An arginine on a helix of sorting nexin-4 lay at the heart of the site, where the starting binder met it with three aspartates, a tryptophan and a valine. Arginine can engage such varied partners because it has a charged tip, a long hydrocarbon stem and a backbone able to form hydrogen bonds.

The sorting nexin-4 target had this sequence: MEDCLAKKMEITVSEAEKRTGRNAMNMQETYTAYLIETRAVESQGEGQCAPVDSLWRRYSEFELLRNYLSVTYPHIVVPPLPEKRADFVWHKLSADNMDPDFVERRRIGLENFLLRVASHPVLCQDKIFYSFLTQV

The starting design was a 67-residue minibinder: SKSRLRRVIEDLLDRAERGEIDLRREFRAAVRRMIEEGDPDVEDWDSEDINDVADSLEEVLRARRAQ

The predicted pose of the binder on its target:
């Protein structure tokens, strides 16, 4: 029986925060960062809670992860990421849709993406994925 | 009535198709102005969103020119 990461670790994407940084050309840019929280499922002793570890990742970093997984496991249908802003814009313009919370929908979709990867019998063992969840 | 974002997109595509402007540059400038003004159509956009939509608009422009 395979020992999936999802059975050992609780994973959430709990916050979204707009930030300012610098790109490779040393120019100021903005981005939305998403807080990944992880907690070991098995705690020591009765009544103790495992500590929550956290780190921030931006959407483009999730894209890099998904692209890596797709290249590394070409025989696996890697879970999709939530839609990009362009897709949402075209949908809104064509359907006159007033869905107001794109960032919240993306946060939920990113959480689902991570949970699906962590529950996949092959992908859940990938060390780059583990580093994505844990390495600042 | 049409949203401001829709009117901006349609105007910029038309002008770019006529060769009057650089689509990417003008789109980025227009959206940045809208963000500074607090326009609800773009208030939660970040730089990645702007680039993503600009890429999509350039694809549309190429399709228009191929017709």
């Amino acid at each position: 029986m395979e020992d999936c990461l999802a059975k050992k670790m609780e994973i959430t994407v709990s916050e979204a925060e707009k930030r300012t940084g610098r790109n490779a050309m040393n120019m100021q840019e903005t981005y939305t960062a998403y807080l990944i929280e992880t907690r070991a499922v098995e705690s020591q002793g009765e009544g103790q809670c495992a500590p929550v570890d956290s780190l921030w990742r931006r959407y483009s970093e999730f894209e890099l992860l998904r692209n890596y997984l797709s290249v590394t496991y070409p025989h696996i249908v890697v879970p999709p990421l939530p839609e990009k802003r362009a897709d949402f814009v075209w949908h809104k313009l064509s359907a006159d849709n007033m869905d107001p919370d794109f960032v919240e929908r993306r946060r939920i979709g990113l959480e689902n993406f991570l949970l699906r990867v962590a529950s996949h019998p092959v992908l859940c063992q990938d060390k780059i994925f583990y580093s994505f969840l844990t390495q600042v | 009535s049409k949203s401001r974002l829709r009117r901006v997109i349609e105007d910029l595509l038309d002008r770019a198709e006529r060769g009057e402007i650089d689509l990417r540059r003008e789109f980025r400038a227009a959206v940045r102005r809208m963000i500074e003004e607090g326009d609800p159509d773009v208030e939660d956009w970040d730089s990645e969103d702007i680039n993503d939509v600009a890429d999509s608009l350039e694809e549309v422009l190429r399709a228009r020119r191929a017709q």

All structures and effects on binding described here were computed with a model, and none was measured.

The arginine was target R85, and its helix continued through the nonpolar A86, V89, W90 and L93. Nearby, a target strand presented E29, T30, Y31 and T32. The binder covered both features mainly with its third helix and the loop leading into it. Each design was made from the best one so far, called the current lead, and compared with it.

The first design carried D46N in the binder's loop, and computed binding went down. Binder D46 had rested against target T30 and Y31 and formed hydrogen bonds to both the backbone and the side chain of T32. The model could not place the variant confidently, so its contacts were unknown. Asparagine has nearly the shape of aspartate, which suggested that the charge or the second hydrogen-bond acceptor mattered.

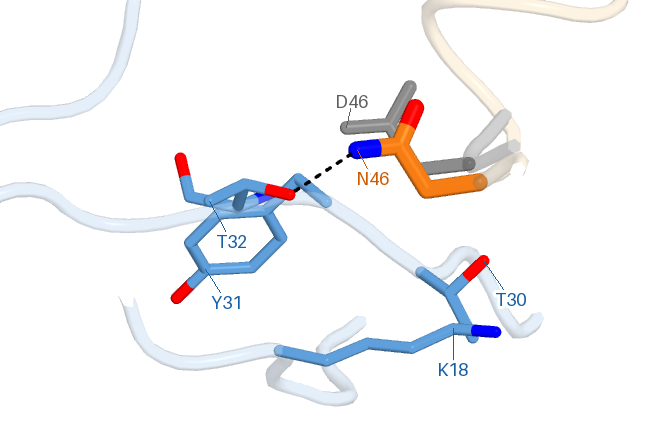
Binder change D46N beside target T30, Y31 and T32, with the old side chain in gray, the new one in orange and target residues in blue. Throughout, dashed lines are the polar contacts of just the one model drawn; some don't hold up in repeat predictions, and the text doesn't count them.

Combining E43Q in the loop with E48H in the third helix gave a design that was disfavored by the calculation. Binder E43 had only grazed target K18, whereas E48 had formed a salt bridge with R58 and a hydrogen bond to S60. No reliable complex emerged. Removing two negative charges beside a basic surface was a plausible cause, though their effects could not be separated.

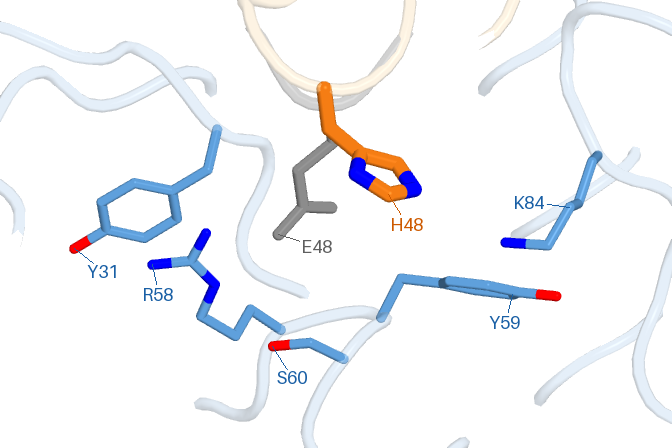
Binder change E48H near target R58, Y59 and S60.

With S47N, at the start of the third helix, computed binding stayed about the same. Like serine, the asparagine lay against target E29 and formed several hydrogen bonds with T30, including one between the two backbones, although another from the binder's backbone was lost. A second small polar residue could apparently do much the same job. The starting design remained the current lead.

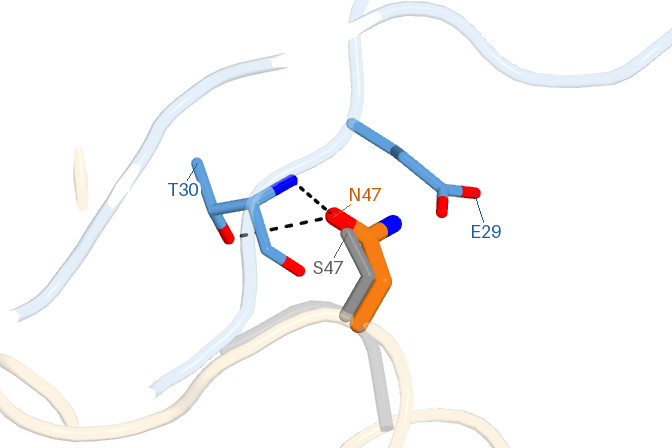
Binder change S47N with target E29 and T30.

A design with D46V in the loop and D49W in the third helix was predicted to bind more weakly. Valine could not reproduce the side-chain hydrogen bonds from binder D46 to target T32, and tryptophan could not replace the salt bridge from D49 to target R85. The new arrangement was uncertain, and lost polar contacts, added bulk or both might have been responsible.

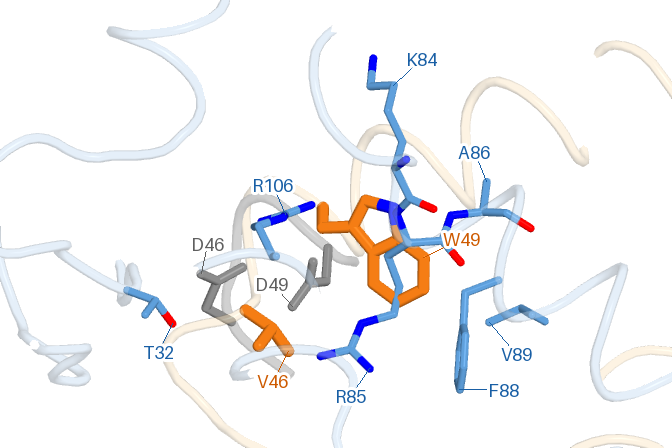
Binder changes D49W and D46V with target T32, R85 and R106.

D49Y and S56N, both in the third helix, came out behind in the prediction. Binder D49 had paired with target R85, and S56 had formed a hydrogen bond to W90. Both replacements could still form hydrogen bonds, but they were larger and might not have fitted the same geometry. There was no dependable structure against which to check that idea.

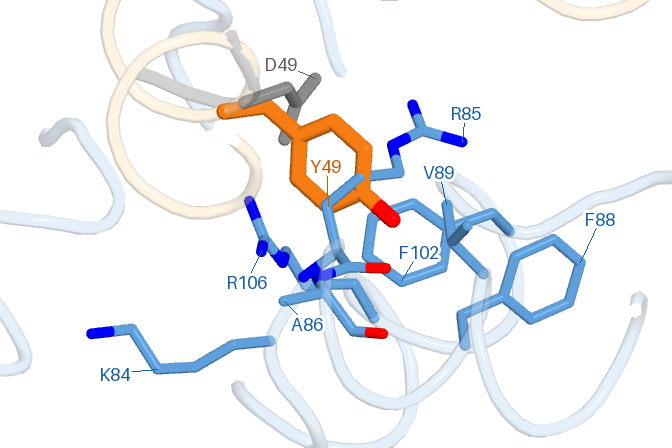
Binder change D49Y among target R85, F102 and R106.

Computed binding fell when W45Y in the loop was paired with D52R in the third helix. Binder W45 had lain against target R85 and V89, while D52 had formed a salt bridge with K84 and hydrogen bonds to the backbone of R85 and A86. The variant's position was unresolved, but tyrosine offered less packing surface, and arginine would have brought positive charge to an already positive patch.

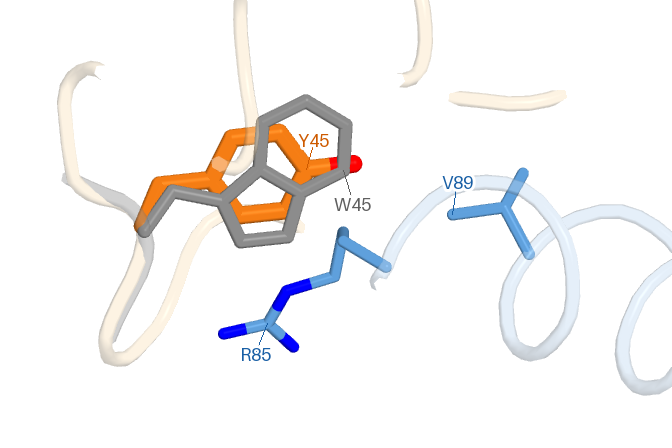
Binder change W45Y next to target R85 and V89.

The calculation disfavored the design combining D44N in the loop with V53R in the third helix. Binder D44 had formed a salt bridge with target R85 and touched V103, and V53 had sat against R85 and A86. Together the changes removed an acid and added a base beside the same arginine. Poorer charge matching was a reasonable inference, although the model settled on no clear binding mode.

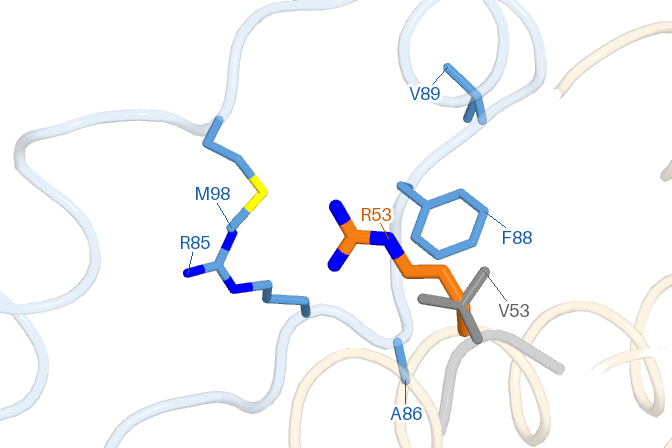
Binder change V53R near target R85, A86 and V89.

D49Y appeared again, this time with V53D, and the design was predicted to bind more weakly. The pair took away one acid near target R85 and supplied another a helical turn along, at the expense of valine's nonpolar contact with R85 and A86. No trustworthy contacts could be read, but preserving the net charge was evidently not enough.

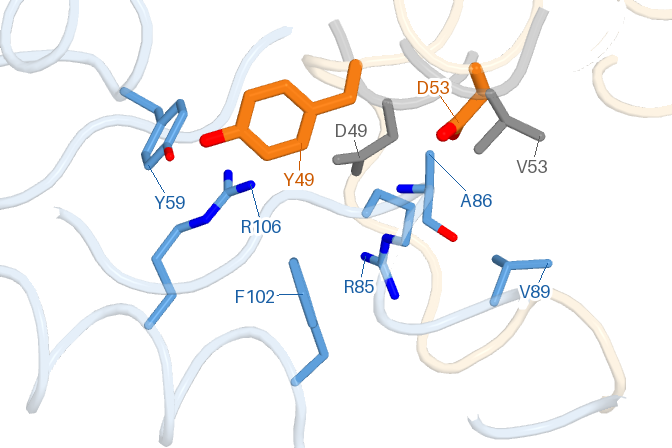
Binder changes D49Y and V53D with target R85, A86, V89 and R106.

L5V in the first helix and D49G in the third gave a design that came out ahead in the prediction. Binder L5 had scarcely reached target V89, whereas V5 packed against M98. G49 gave up the salt bridge to target R85 and kept only a marginal contact with it. Elsewhere, binder D41 reached target M98, and D44 gained a hydrogen bond to the backbone of V103. Binder E48 traded its bonds to target R58 and S60 for a salt bridge with R106, and D52 lost its salt bridge with K84.

Glycine usually costs a helix some stability, but the smaller side chains may have let the binder settle more comfortably. Neither change was tested alone, so neither could take the credit. Both were carried forward in what was now the current lead.

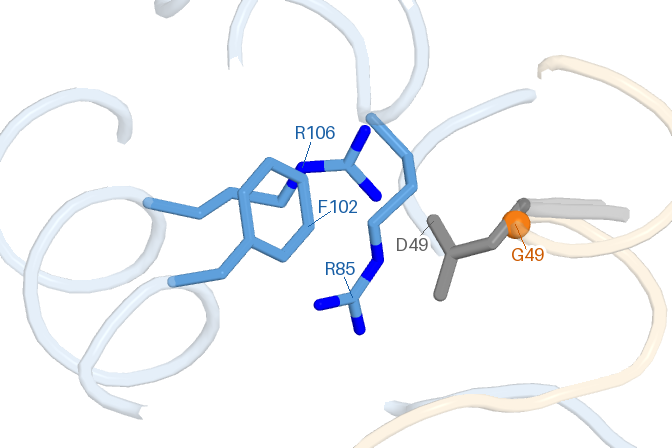
Binder change D49G beside target R85, F102 and R106.

On this background, D46T sent computed binding sharply down. Binder D46 had still been hydrogen bonded to the backbone and side chain of target T32, and the threonine variant could not be placed with confidence. Threonine is polar but neutral, as asparagine is, so the two single changes at this position both pointed to a need for the carboxylate.

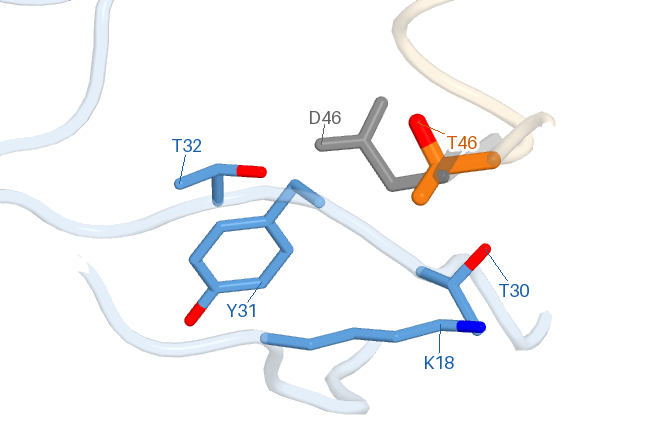
Binder change D46T with target K18, T30, Y31 and T32.

The neighboring changes D52N and V53E were strongly disfavored by the calculation. In the current lead, binder D52 formed hydrogen bonds to the backbone of target R85 and A86, while V53 nestled against those residues and V89. The variant's contacts were undetermined. Asparagine is generally a weaker acceptor than aspartate, and glutamate would have put a charge on a nonpolar patch, so either could have contributed.

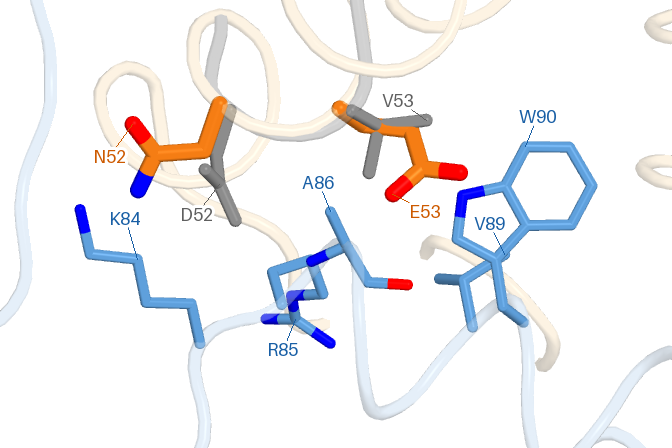
Binder changes V53E and D52N near target K84, R85, A86 and V89.

The design with V53D alone was predicted to bind far more weakly. It isolated the loss of valine's packing against target R85, A86 and V89, and it yielded no convincing complex. An acid near an arginine can look attractive, but this spot probably called for a nonpolar group, since stripping water from a carboxylate is costly without a well-aligned partner.

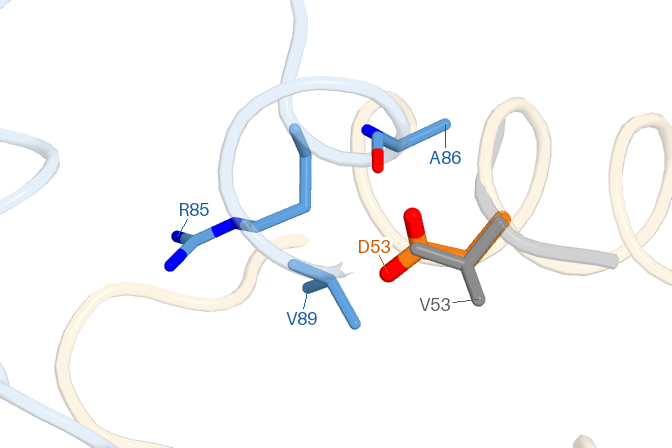
Binder change V53D beside target R85, A86 and V89.

S47V together with G49D, which restored the original aspartate, came out behind in the prediction. Binder V47 packed along target E29, T30 and Y31 and kept the backbone-to-backbone bond with T30, but the other hydrogen bonds to that residue disappeared. Binder D49 formed salt bridges with target R85 and R106, and E48 regained its bridge to R58. Meanwhile binder V5 left target M98, D44 lost its bond to V103, and D46 no longer rested on T30. Extra salt bridges thus did not guarantee a better prediction, although the cost could not be assigned to either change.

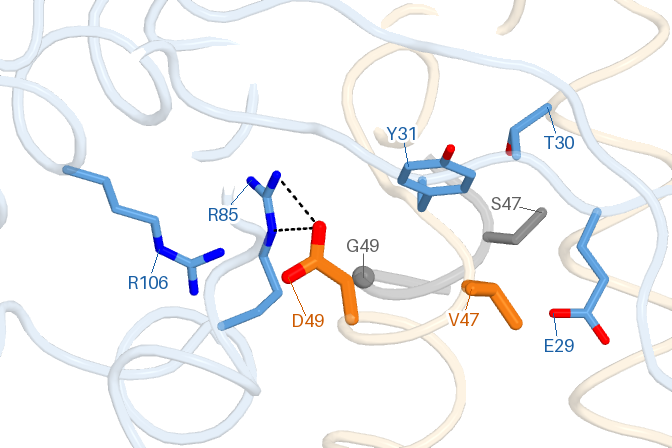
Binder changes S47V and G49D with target E29, T30, Y31, R85 and R106.

With D52M and L57R in the third helix, computed binding dropped steeply. Methionine could not reproduce the hydrogen bonds from binder D52 to the target backbone at R85 and A86. Arginine put a charged group where L57 had lain against target W90. Either loss might have unsettled the helix, but the modelled complex was too uncertain to tell.

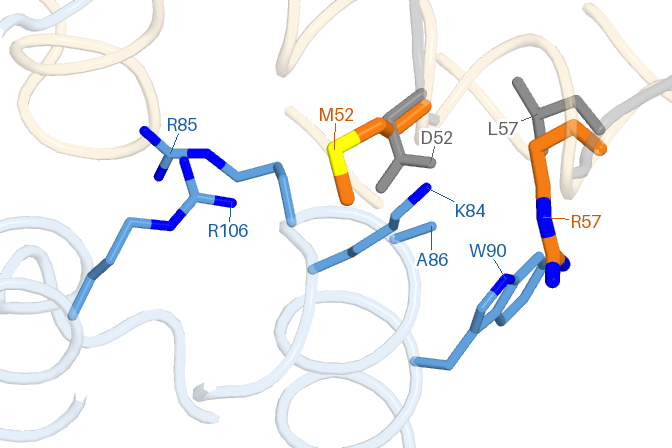
Binder changes D52M and L57R near target K84, R85, A86 and W90.

The charge reversal E48R was heavily disfavored by the calculation. In the current lead, binder E48 formed a salt bridge with target R106. No firm placement was found for the variant, but an arginine here would be expected to turn that attraction into repulsion.

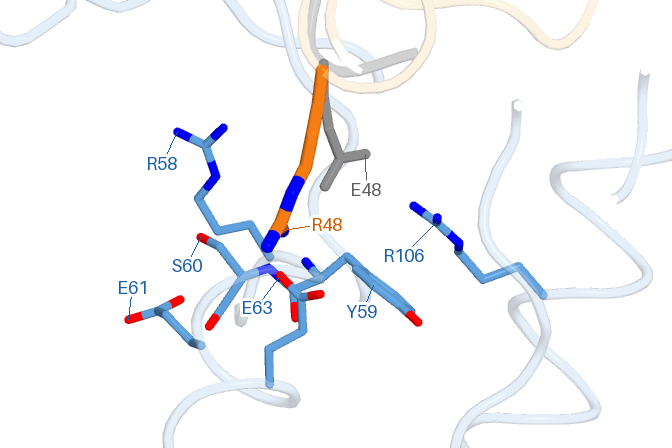
Binder change E48R among target R58, Y59, S60 and R106.

E48D kept the charge at the same position, and the design finished far behind in the prediction. Aspartate is one methylene group shorter than glutamate and may have been unable to reach target R106 at a suitable angle. No reliable structure confirmed this, but negative charge alone did not satisfy the position.

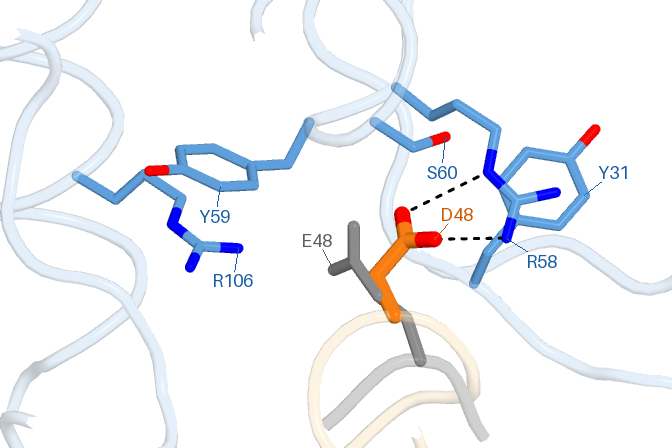
Binder change E48D with target Y31, R58, S60 and R106.

A design pairing E43D with S47H was predicted to bind more weakly. Binder E43 had made only glancing contact with target K18, while S47 had fitted closely against E29 and T30. A histidine ring might have been too bulky for the hydrogen bonds to T30, but with two changes and no clear binding mode, that remained a guess.

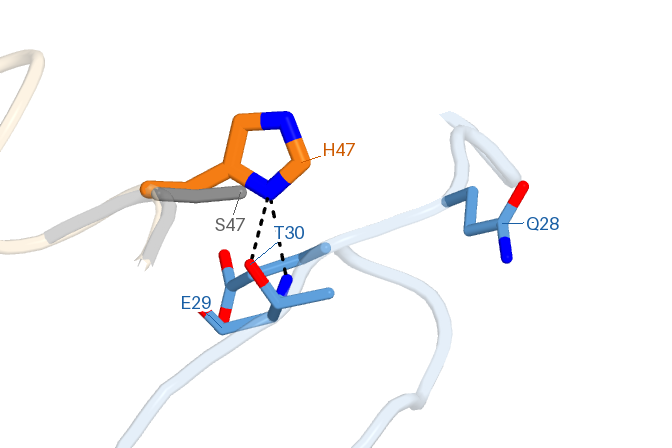
Binder change S47H beside target Q28, E29 and T30.

W45D in the loop lowered computed binding by a wide margin. The binder's tryptophan had covered target R85 and V89 while its backbone formed a hydrogen bond to K18. The aspartate variant could not be positioned reliably. Losing the broad ring surface probably outweighed any attraction between another acid and the arginine.

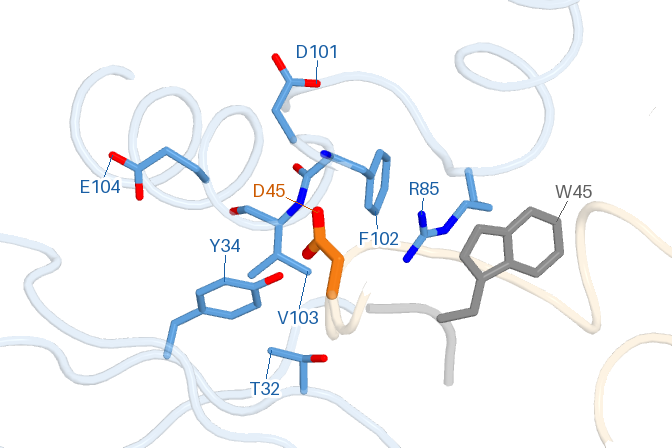
Binder change W45D near target T32, R85, D101 and V103.

With K2Y, in the loop at the binder's N terminus, the design was predicted to bind far more tightly. Binder K2 had only brushed target D96, whereas Y2 lay against V89, K92 and L93. The ring probably helped by covering two nonpolar side chains and the stem of a lysine. The gain came even though binder V5 and D41 lost contact with target M98, and binder D44 lost its hydrogen bond to V103 and approached the like-charged target D101. K2Y was kept.

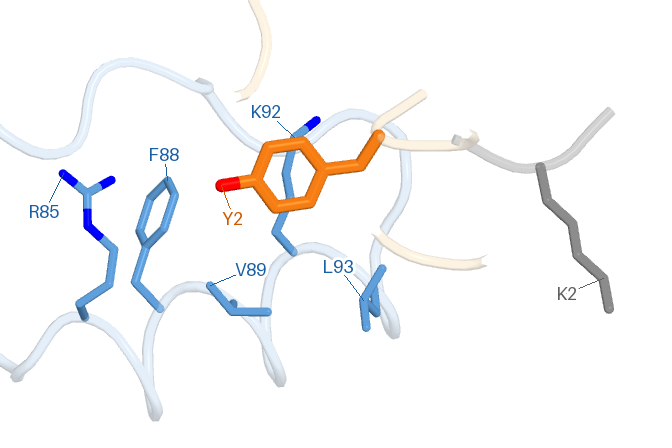
Binder change K2Y with target V89, K92 and L93.

That design, carrying K2Y, L5V and D49G, was the best overall. Its interface was modelled with confidence, and it came out far ahead of the starting design in the prediction.

Its sequence was: SYSRVRRVIEDLLDRAERGEIDLRREFRAAVRRMIEEGDPDVEDWDSEGINDVADSLEEVLRARRAQ

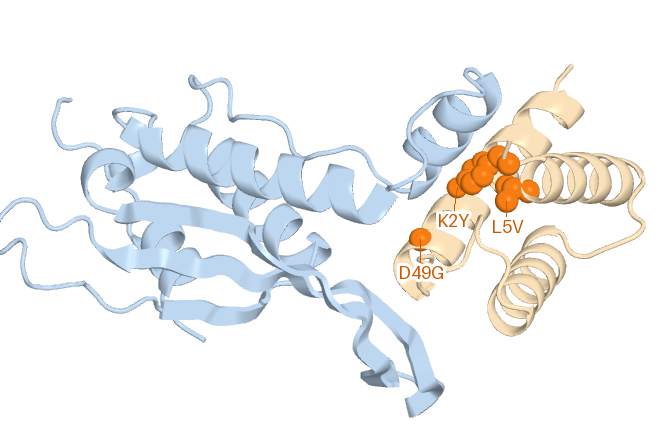
The whole final complex, with the target in pale blue, the binder in pale orange and the side chains that differ from the start as orange spheres.

For this target, the predictions favored precisely placed acids alongside nonpolar cover for the helix bearing R85. On the polar side, they preferred aspartate at binder position 46, facing target T32, and glutamate at 48, reaching R106. Position 47 accepted serine or asparagine against target T30. Binder D44 paired with target R85, and D52 held the backbone of R85 and A86. Both acids looked worth keeping, although they were only ever changed in pairs with other residues.

On the nonpolar side, the predictions favored tyrosine at binder position 2 against target V89, K92 and L93, with tryptophan at 45 and valine at 53 around R85. Binder S56, L57 and V60 met target W90, and R6 engaged L93 and D96, but their separate contributions were untested. Valine at 5 and glycine at 49 were favored as a pair. The calculation argued against neutral substitutes at 46, a shorter or positive side chain at 48, and acids at 45 or 53. Less certainly, because the evidence came from paired changes, it also argued against bulky rings at 47 or 49 and added arginines along the third helix.